Designing a minibinder against a DUF4440 domain-containing protein

The target is a DUF4440 domain-containing protein from an Actinomycetota bacterium.

Target sequence: MNPNPDTAGRASSTIDLAELLQRYSDAWHRHDLDAIMSMHTDDTVFHLHNGNGAAVGAPQVREAFQLALAVYPDLSATQTAVEIGETHALVQSVMRSSAAGRVVEAEAVDVFRFVDGLISRKDTYLDTAALAG

Starting minibinder sequence: NEMLEIIDEMIDALEELKRRDPDFSDFSFEAHLSSLETVRALVRAAAREGTADPAQVREILRRIVDIRMPNPDELNDVWRDIRRRMLALLRR

In silico complex, binder last:
């Protein structure tokens, strides 16, 4: 059964989305904001579920990611589970940061939506109390 | 604490930007404010309790002052002065 690829043949197999998520993780580990944003659509949305509103559009999402990388300059994540669908993915991970000299770990879940092989939405749920220490 | 004073000036300038520029988004204001409040808490922890590493706190501040915000021309001098003073403090 062939899903309906509605845009320029960019609809990818689950394997292609797995490769995208690997490149995305690698870009975050390098703190390469340009590479990260290149994997998002222009109208991408990012929502960190911490009580604040969502970043809407690539400029706001870039701003949110830039601030996160500035506040947590050694931020890293180890994926513990990945479930990939046709247009979405769920990634469980353990996020780590030294948080200005204190090593903290927080479990996180990222829910991704994709359009044309690019991230159109990322929702992040994590234990912010563990990050505050 | 000189670092805390400059962080409070950054927050005041951010609030003034929000008041002056009706197109400065609620999201950008909240994101920058939350980040500055987090760093302010880390500076306090490093200064009062030794529960945060001062060198890491200074690195975080260095990165934050390099983030450029869209702002009206009449606030450019304020931001330039704040950035200059923070970077000078962080080099000592």
């Amino acid at each position: 059964m062939n899903p309906n690829p509605d845009t320029a043949g960019r609809a990818s197999s689950t394997i292609d989305l797995a490769e995208l998520l690997q490149r995305y993780s690698d870009a975050w580990h390098r703190h390469d904001l340009d590479a990260i944003m290149s994997m998002h659509t222009d109208d991408t949305v990012f929502h960190l579920h911490n009580g604040n509103g969502a970043a809407v559009g690539a400029p706001q999402v870039r701003e949110a990611f830039q601030l996160a990388l500035a506040v947590y300059p050694d931020l890293s994540a180890t994926q513990t589970a990945v479930e990939i669908g046709e247009t979405h993915a769920l990634v469980q991970s353990v996020m780590r940061s030294s948080a200005a000299g204190r090593v903290v770990e927080a479990e996180a879940v990222d829910v991704f939506r994709f359009v044309d092989g690019l991230i159109s939405r990322k929702d992040t749920y994590l234990d912010t109390a563990a990050l505050a220490g | 604490n000189e670092m805390l004073e400059i962080i409070d000036e950054m927050i005041d300038a951010l609030e003034e930007l929000k008041r002056r520029d009706p197109d400065f988004s609620d999201f950008s204001f909240e994101a920058h404010l939350s980040s500055l409040e987090t760093v302010r808490a880390l500076v306090r922890a490093a200064a009062r309790e030794g529960t945060a590493d001062p060198a890491q706190v200074r690195e975080i501040l260095r990165r934050i002052v390099d983030i450029r915000m869209p702002n009206p021309d009449e606030l450019n001098d304020v931001w330039r002065d704040i950035r200059r003073r923070m970077l000078a403090l962080l080099r000592r």

Every structure and binding effect described here is a computed prediction, and none has been measured.

Candidate 1 makes the substitutions F27Y, S28Q and L42Q in the second helix of the starting design, which is the current lead. Binder F27 rests against target A54, A55, Q60 and A64, S28 hydrogen bonds to target E63, and L42 grazes target A100. Predicted binding by this variant trails that of the lead by a wide margin. The model cannot place it reliably on the target, so there are no new contacts to inspect. A longer side chain at 28 might spoil the hydrogen bond, but the three changes cannot be separated.

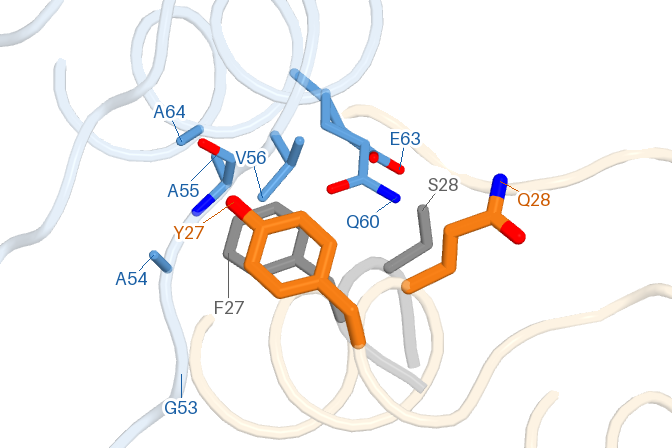
F27Y and S28Q, overlaid on the lead's pose near target A54, A55, Q60, E63 and A64, with old side chains gray, new ones orange and target residues blue. In every panel, a dashed line is a polar contact in that particular model; the text counts only contacts that most of the models share.

Candidate 2 combines T38F and D53V. Binder T38, in the second helix, lies against target V71, while D53, in the following loop, forms a backbone-to-backbone hydrogen bond with target A100. Due to this pair, the predicted interaction is badly undermined. No dependable pose emerges. Phenylalanine may be too large for the space beside V71, or valine may reshape the loop.

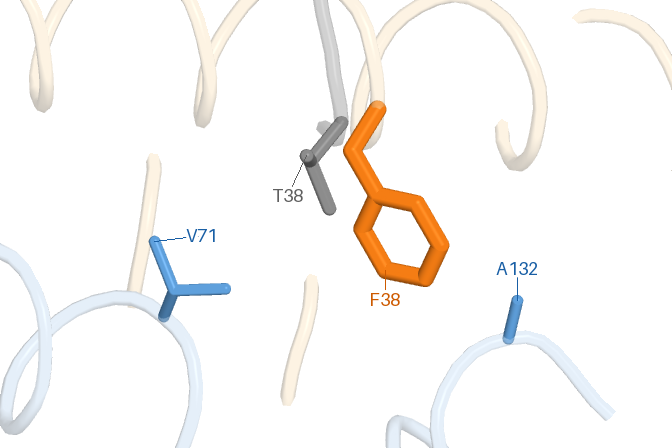
T38F, overlaid on the lead's pose beside target V71 and A132.

Candidate 3 carries A52P, D53N and R63K. Binder A52 brushes target A100, next to the backbone bond made by D53, and R63 in the third helix leans on target A70 and P73. The variant is predicted to lose much of its affinity. Its placement is uncertain. Asparagine and lysine are usually mild replacements here, whereas proline restricts the backbone, so a distorted loop is one possible explanation.

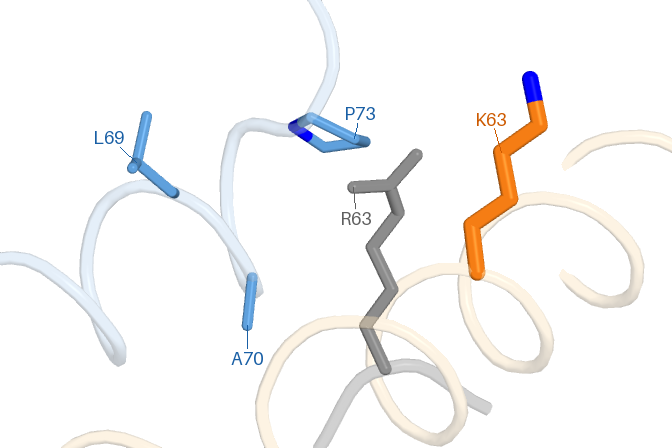
R63K, overlaid on the lead's pose near target L69, A70 and P73.

Candidate 4 pairs L42D with A52M, at two binder positions that only skim target A100. Modelled binding falls plainly behind that of the current lead. The binder adopts a different pose, in which neither new residue keeps a steady contact. Replacing a hydrophobic leucine with a charged aspartate could disturb the helix or its seating, though the methionine may also contribute.

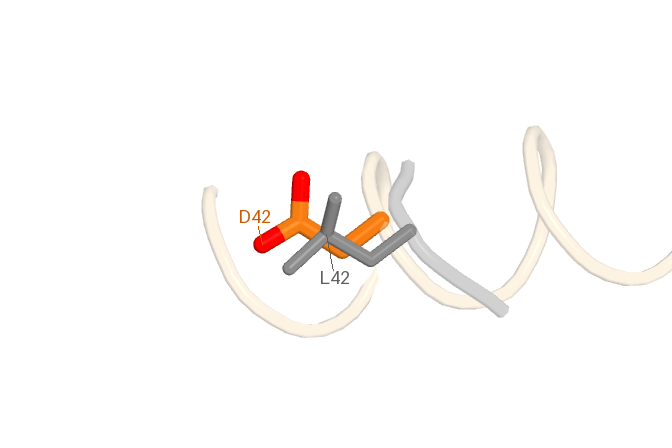
L42D, with the old binder overlaid on the new pose and no target residue near enough to draw.

Candidate 5 introduces E30Q and R63L. Binder E30, in the second helix, lightly meets target N52 and G53, and R63 sits against target A70 and P73. With these substitutions, the computed interaction is severely weakened. The pose is too uncertain to interpret. Leucine might seem a natural partner for alanine and proline, but matching hydrophobic groups is evidently no guarantee, at least alongside E30Q.

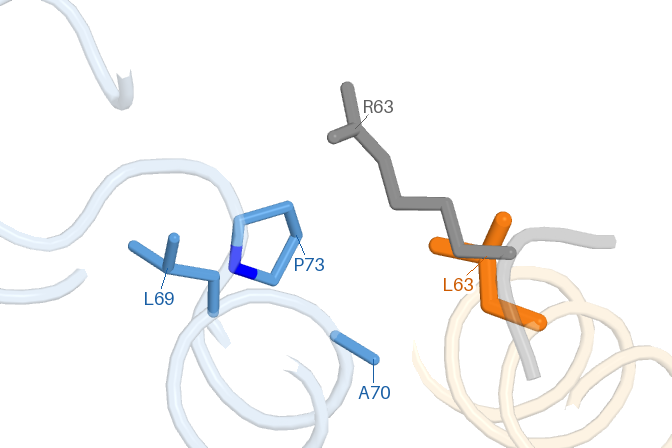
R63L beside target L69, A70 and P73.

Candidate 6 has the single substitution M3K, in the first helix, where methionine makes no lasting contact with the target. The M3K variant loses a great deal of predicted affinity. It has no reliable pose, and the contacts do not explain why. Lysine may disturb the binder's own packing, or the starting pose may be so marginal that even a distant change upsets it. That possibility calls for caution in reading any large loss from this lead.

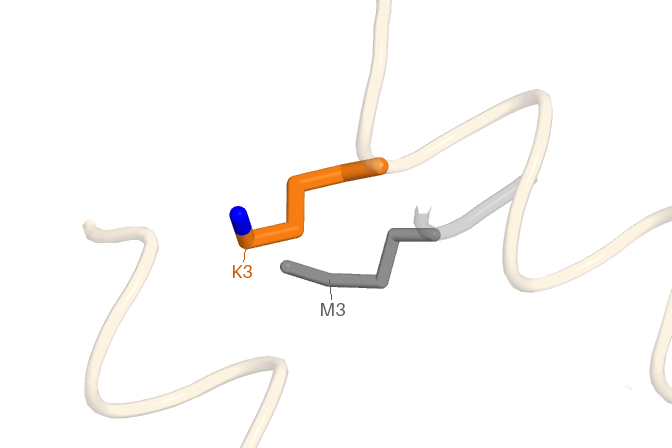
M3K, overlaid on the lead's pose, with no target residue near enough to draw.

Candidate 7 makes D53I alone, at the binder loop residue whose backbone bonds to target A100. Predicted binding by the D53I variant falls far short of the lead's. No trustworthy placement is found. Isoleucine has the same backbone groups as aspartate, so the effect is probably indirect. Aspartate just before a helix often caps it, and could thereby hold this loop in position.

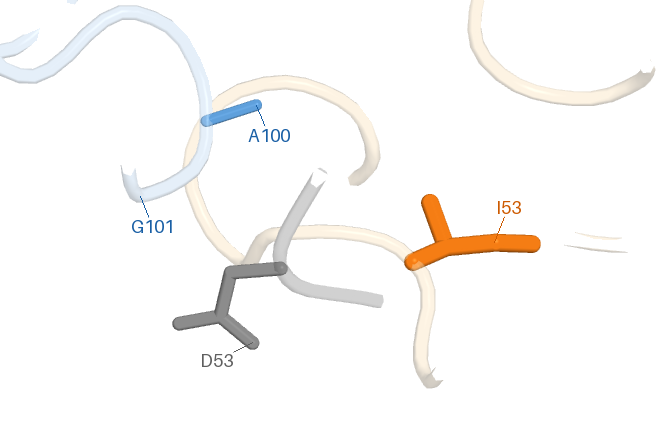
D53I, overlaid on the lead's pose near target A100 and G101.

Candidate 8 brings together F27A, H32Y and I64Y. Binder F27 covers the target patch around A55 and Q60, H32 hydrogen bonds to target E63 and lies against L67, and I64 in the third helix grazes target A70 and V71. Due to these changes, the modelled interaction is greatly undermined. The binder finds no convincing position. Removing one aromatic ring while adding bulky tyrosines elsewhere could leave both a gap and crowding.

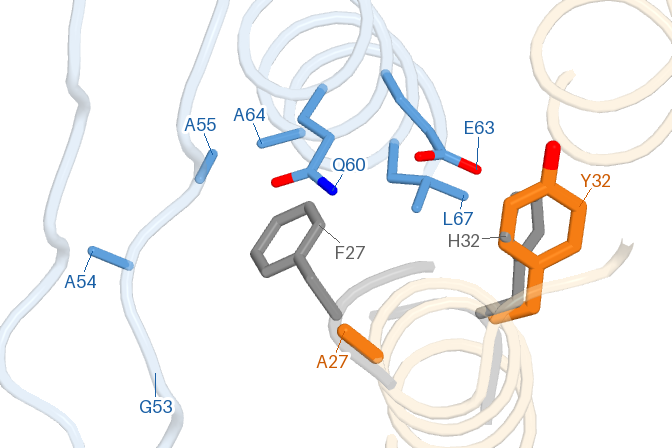
H32Y and F27A, overlaid on the lead's pose near target A54, A55, Q60, E63 and L67.

Candidate 9 is S35W. This small residue in the binder's second helix makes glancing contact with target L67 and V71. The variant is expected to lose affinity heavily. Its pose is unresolved. A light contact need not mean there is room to spare, and tryptophan may simply be too big to fit between the two proteins.

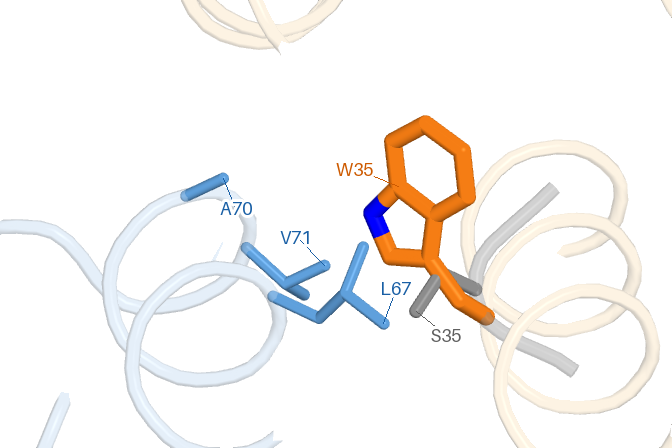
S35W beside target L67, A70 and V71.

Candidate 10 returns to the binder's backbone link with target A100, using D53L. Computed binding lags far behind that of the current lead. Again there is no dependable pose. Unlike isoleucine, leucine does not branch next to the backbone, so such branching alone cannot account for the losses at this position.

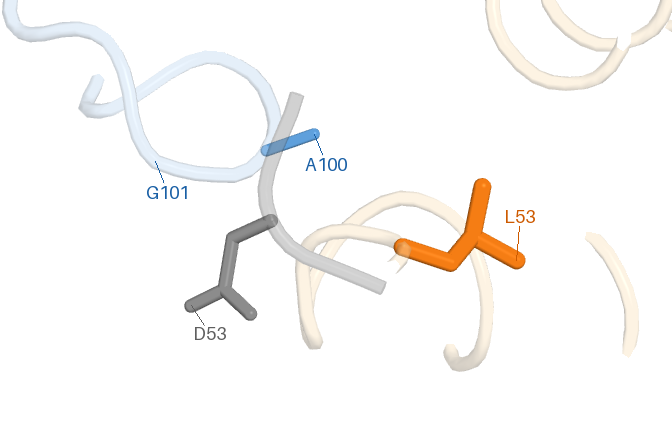
D53L, overlaid on the lead's pose near target A100 and G101.

Candidate 11 places a small polar residue at the same link to target A100, through D53T. Due to D53T, the predicted interaction is sharply weakened. The model cannot settle on a placement. Threonine can cap helices too, so polarity or capping ability alone seems insufficient. With valine and asparagine also appearing only in poor variants, the loop may need aspartate's particular shape and charge.

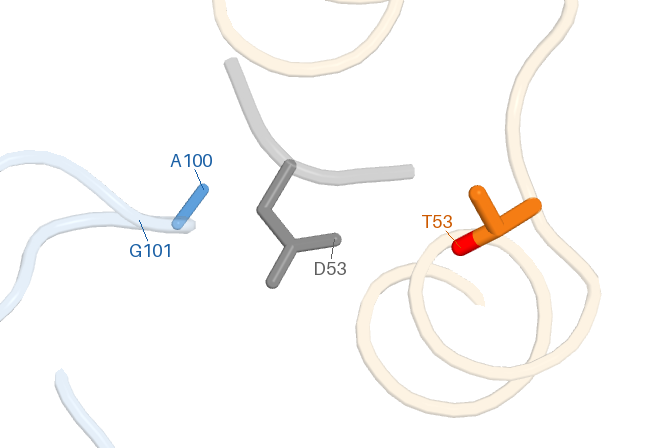
D53T, overlaid on the lead's pose near target A100 and G101.

Candidate 12 combines F27I, E30L and T38N along the binder's second helix. F27 lies on the target patch around A55, E30 brushes target N52 and G53, and T38 meets target V71. The variant gives up much of its predicted affinity. No pose can be trusted. Isoleucine lacks the broad face of phenylalanine, and asparagine is a less hydrophobic neighbor for V71, but neither can be singled out.

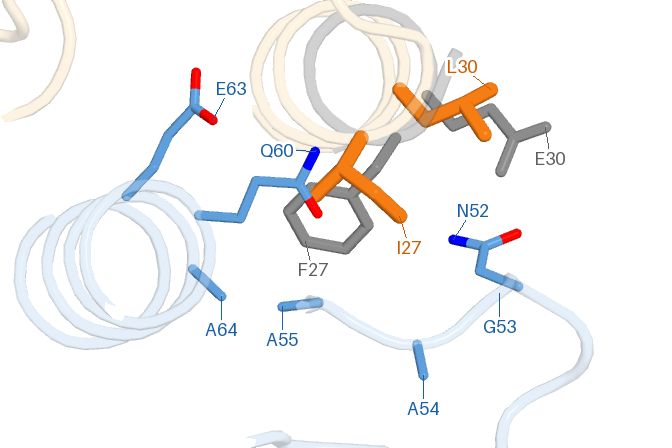
F27I and E30L, overlaid on the lead's pose near target N52, G53, A54, A55 and Q60.

Candidate 13 carries F27E and H32I, replacing the binder's ring against target A55 and A64 and its histidine bonded to target E63. Predicted binding is far below that of the lead. The placement is again unreliable. Isoleucine cannot make the histidine's hydrogen bond, and glutamate brings negative charge near target E63, so either could be responsible. The starting design remains the current lead.

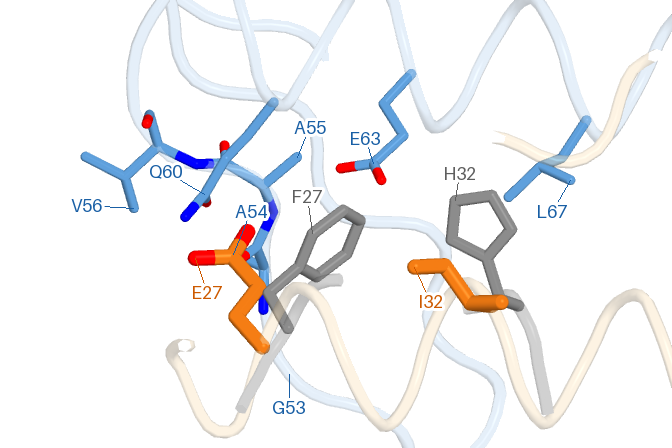
F27E and H32I, overlaid on the lead's pose near target A54, A55, Q60, E63 and L67.

Candidate 14 reverses three charges with E15R, E30R and R63E. Binder E15, in the first helix, has no steady target contact, E30 skims target N52 and G53, and R63 rests on target A70 and P73. Due to these substitutions, the predicted interaction is reinforced. R30 now lies against target N52, the binder's new E63 keeps the contact with A70, and R15 stays away from the target. Arginine's reach may suit N52, or the rearranged charges may steady the binder itself, but no single change can take the credit. All three are carried forward in the new lead.

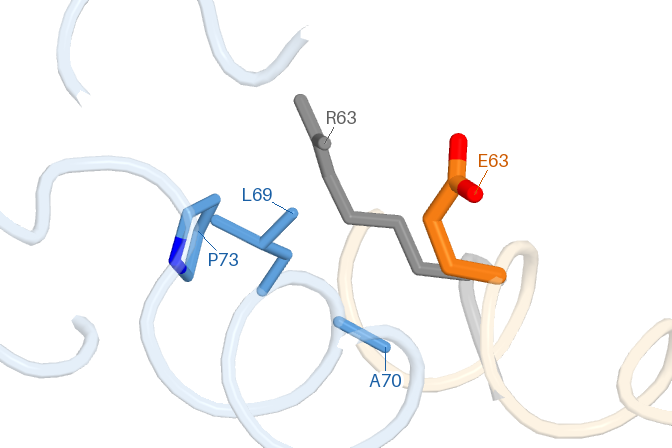
R63E beside target L69, A70 and P73.

Candidate 15 makes F27Y on its own. In the current lead, binder F27 contacts target G53, A54, A55 and A64. The F27Y variant keeps roughly the same predicted affinity. Tyrosine preserves those contacts and also reaches target N52 and Q60, so touching more residues does not necessarily improve a design. The shared aromatic ring probably does the useful work. This hints that F27Y was not the main problem in candidate 1, although the background differs. The lead retains phenylalanine.

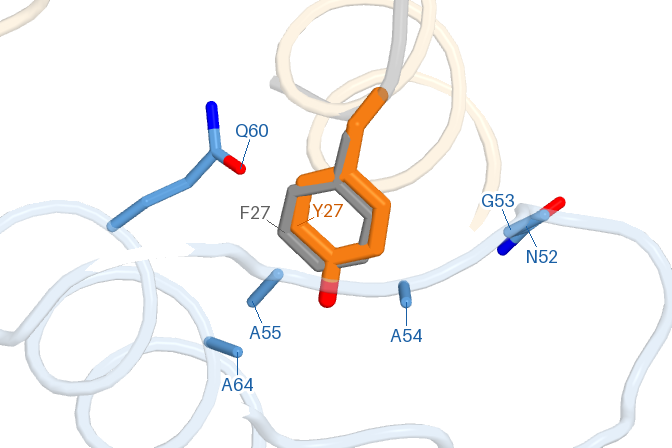
F27Y among target N52, G53, A54, A55, Q60 and A64.

Candidate 16 pairs E2L in the binder's first helix with E37R in its second. Neither glutamate has a persistent target contact. Modelled binding by this variant surpasses that of the current lead. The new side chains make no steady contact either, but others do: binder V39 settles against target V71, E49 forms a salt bridge with target R102, and T51 hydrogen bonds to the backbone of target G101. The effect appears indirect, perhaps through altered charge or helix packing. Both substitutions enter the lead.

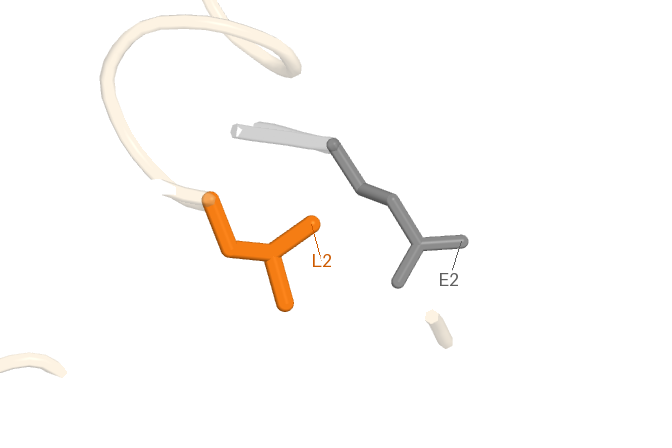
E2L, with the old binder overlaid on the new pose and no target residue near enough to draw.

Candidate 17 introduces E49S and M69L. Binder E49, in the second helix, holds the salt bridge to target R102, while M69 lies in a loop with no steady target contact. With this pair, the predicted interaction is essentially undisturbed. The salt bridge disappears, and neither new residue engages the target. Exposed salt bridges often contribute little because water competes for both charges, which may apply here unless M69L offsets a loss. Neither substitution is kept.

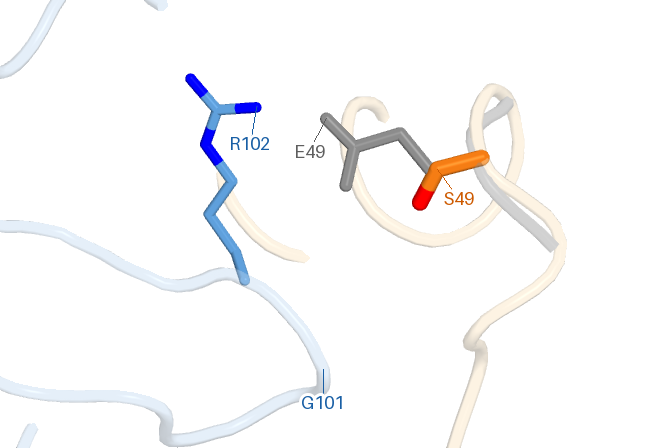
E49S near target G101 and R102.

Candidate 18 is V57A, in the binder's third helix, where valine presses against target A100. The V57A variant gains predicted affinity. Alanine only grazes A100, but contacts appear along the second helix: binder T38 meets target Y72, L42 meets R102, and A46 meets G101. The smaller side chain probably lets this target loop sit closer to the binder, trading a local contact for a better overall fit. This variant becomes the current lead.

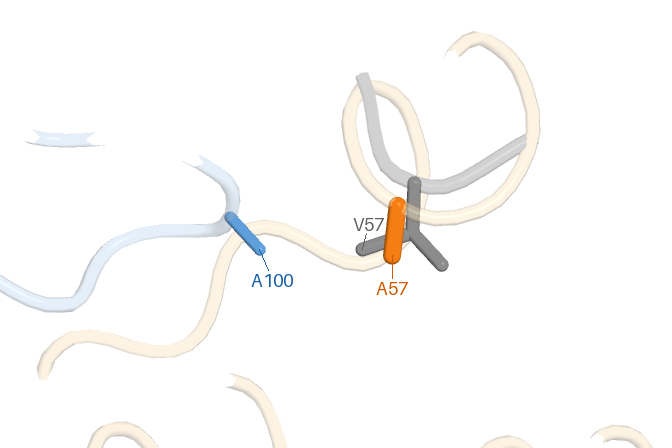
V57A beside target A100.

Candidate 19 makes Q56W at the neighboring binder position, where glutamine hydrogen bonds to the backbone of target A100. Predicted binding by the Q56W variant plainly trails that of the lead. Tryptophan rests against A100 without that hydrogen bond. Binder F27 picks up target A54, but L42 loses target Y72 and R102, and A46 loses G101. The bulky ring seems to push the loop away, undoing much of the closer fit seen with V57A. Glutamine stays.

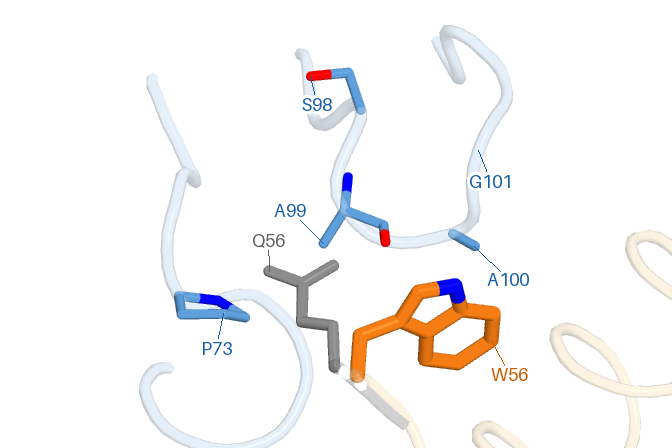
Q56W near target P73, S98, A99, A100 and G101.

The best design overall is candidate 18, which carries E2L, E15R, E30R, E37R, V57A and R63E. Its predicted binding is far better than that of the starting design, and its interface is modelled with confidence.

Final minibinder sequence: NLMLEIIDEMIDALRELKRRDPDFSDFSFRAHLSSLRTVRALVRAAAREGTADPAQAREILREIVDIRMPNPDELNDVWRDIRRRMLALLRR

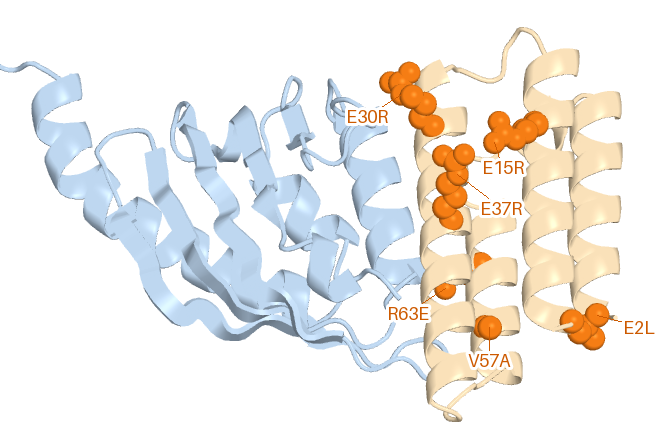
The whole final complex, with the target pale blue, the binder pale orange and side chains that differ from the start shown as orange spheres.

Against this target, the predictions favor an aromatic residue at binder position 27, facing target A55, Q60 and E63, together with polar partners nearby. Binder S28 and H32 hydrogen bond to target E63, while S34 and R30 bond to target N52, the arginine through that residue's backbone. The largely hydrophobic target surface of L67, A70, V71, Y72 and P73 is covered by mostly modest or aliphatic side chains, including binder T38, V39, L42, I60, I64 and I67. Several of these were never varied alone, so their roles are inferred from the modelled structure.

At the target loop from A100 to R102, the predictions favor a close approach and hydrogen bonds to the backbone. That means aspartate at binder position 53, glutamine at 56 and a small alanine at 57, supported by T51 and A46. The salt bridge from binder E49 appears dispensable. The changes to avoid are replacing D53, putting tryptophan at 35 or 56, and putting lysine at 3, bearing in mind that all but Q56W were tried only on the apparently fragile starting design. Overall, the predictions favor a snug fit over added bulk, and they respond even to positions that never steadily touch the target.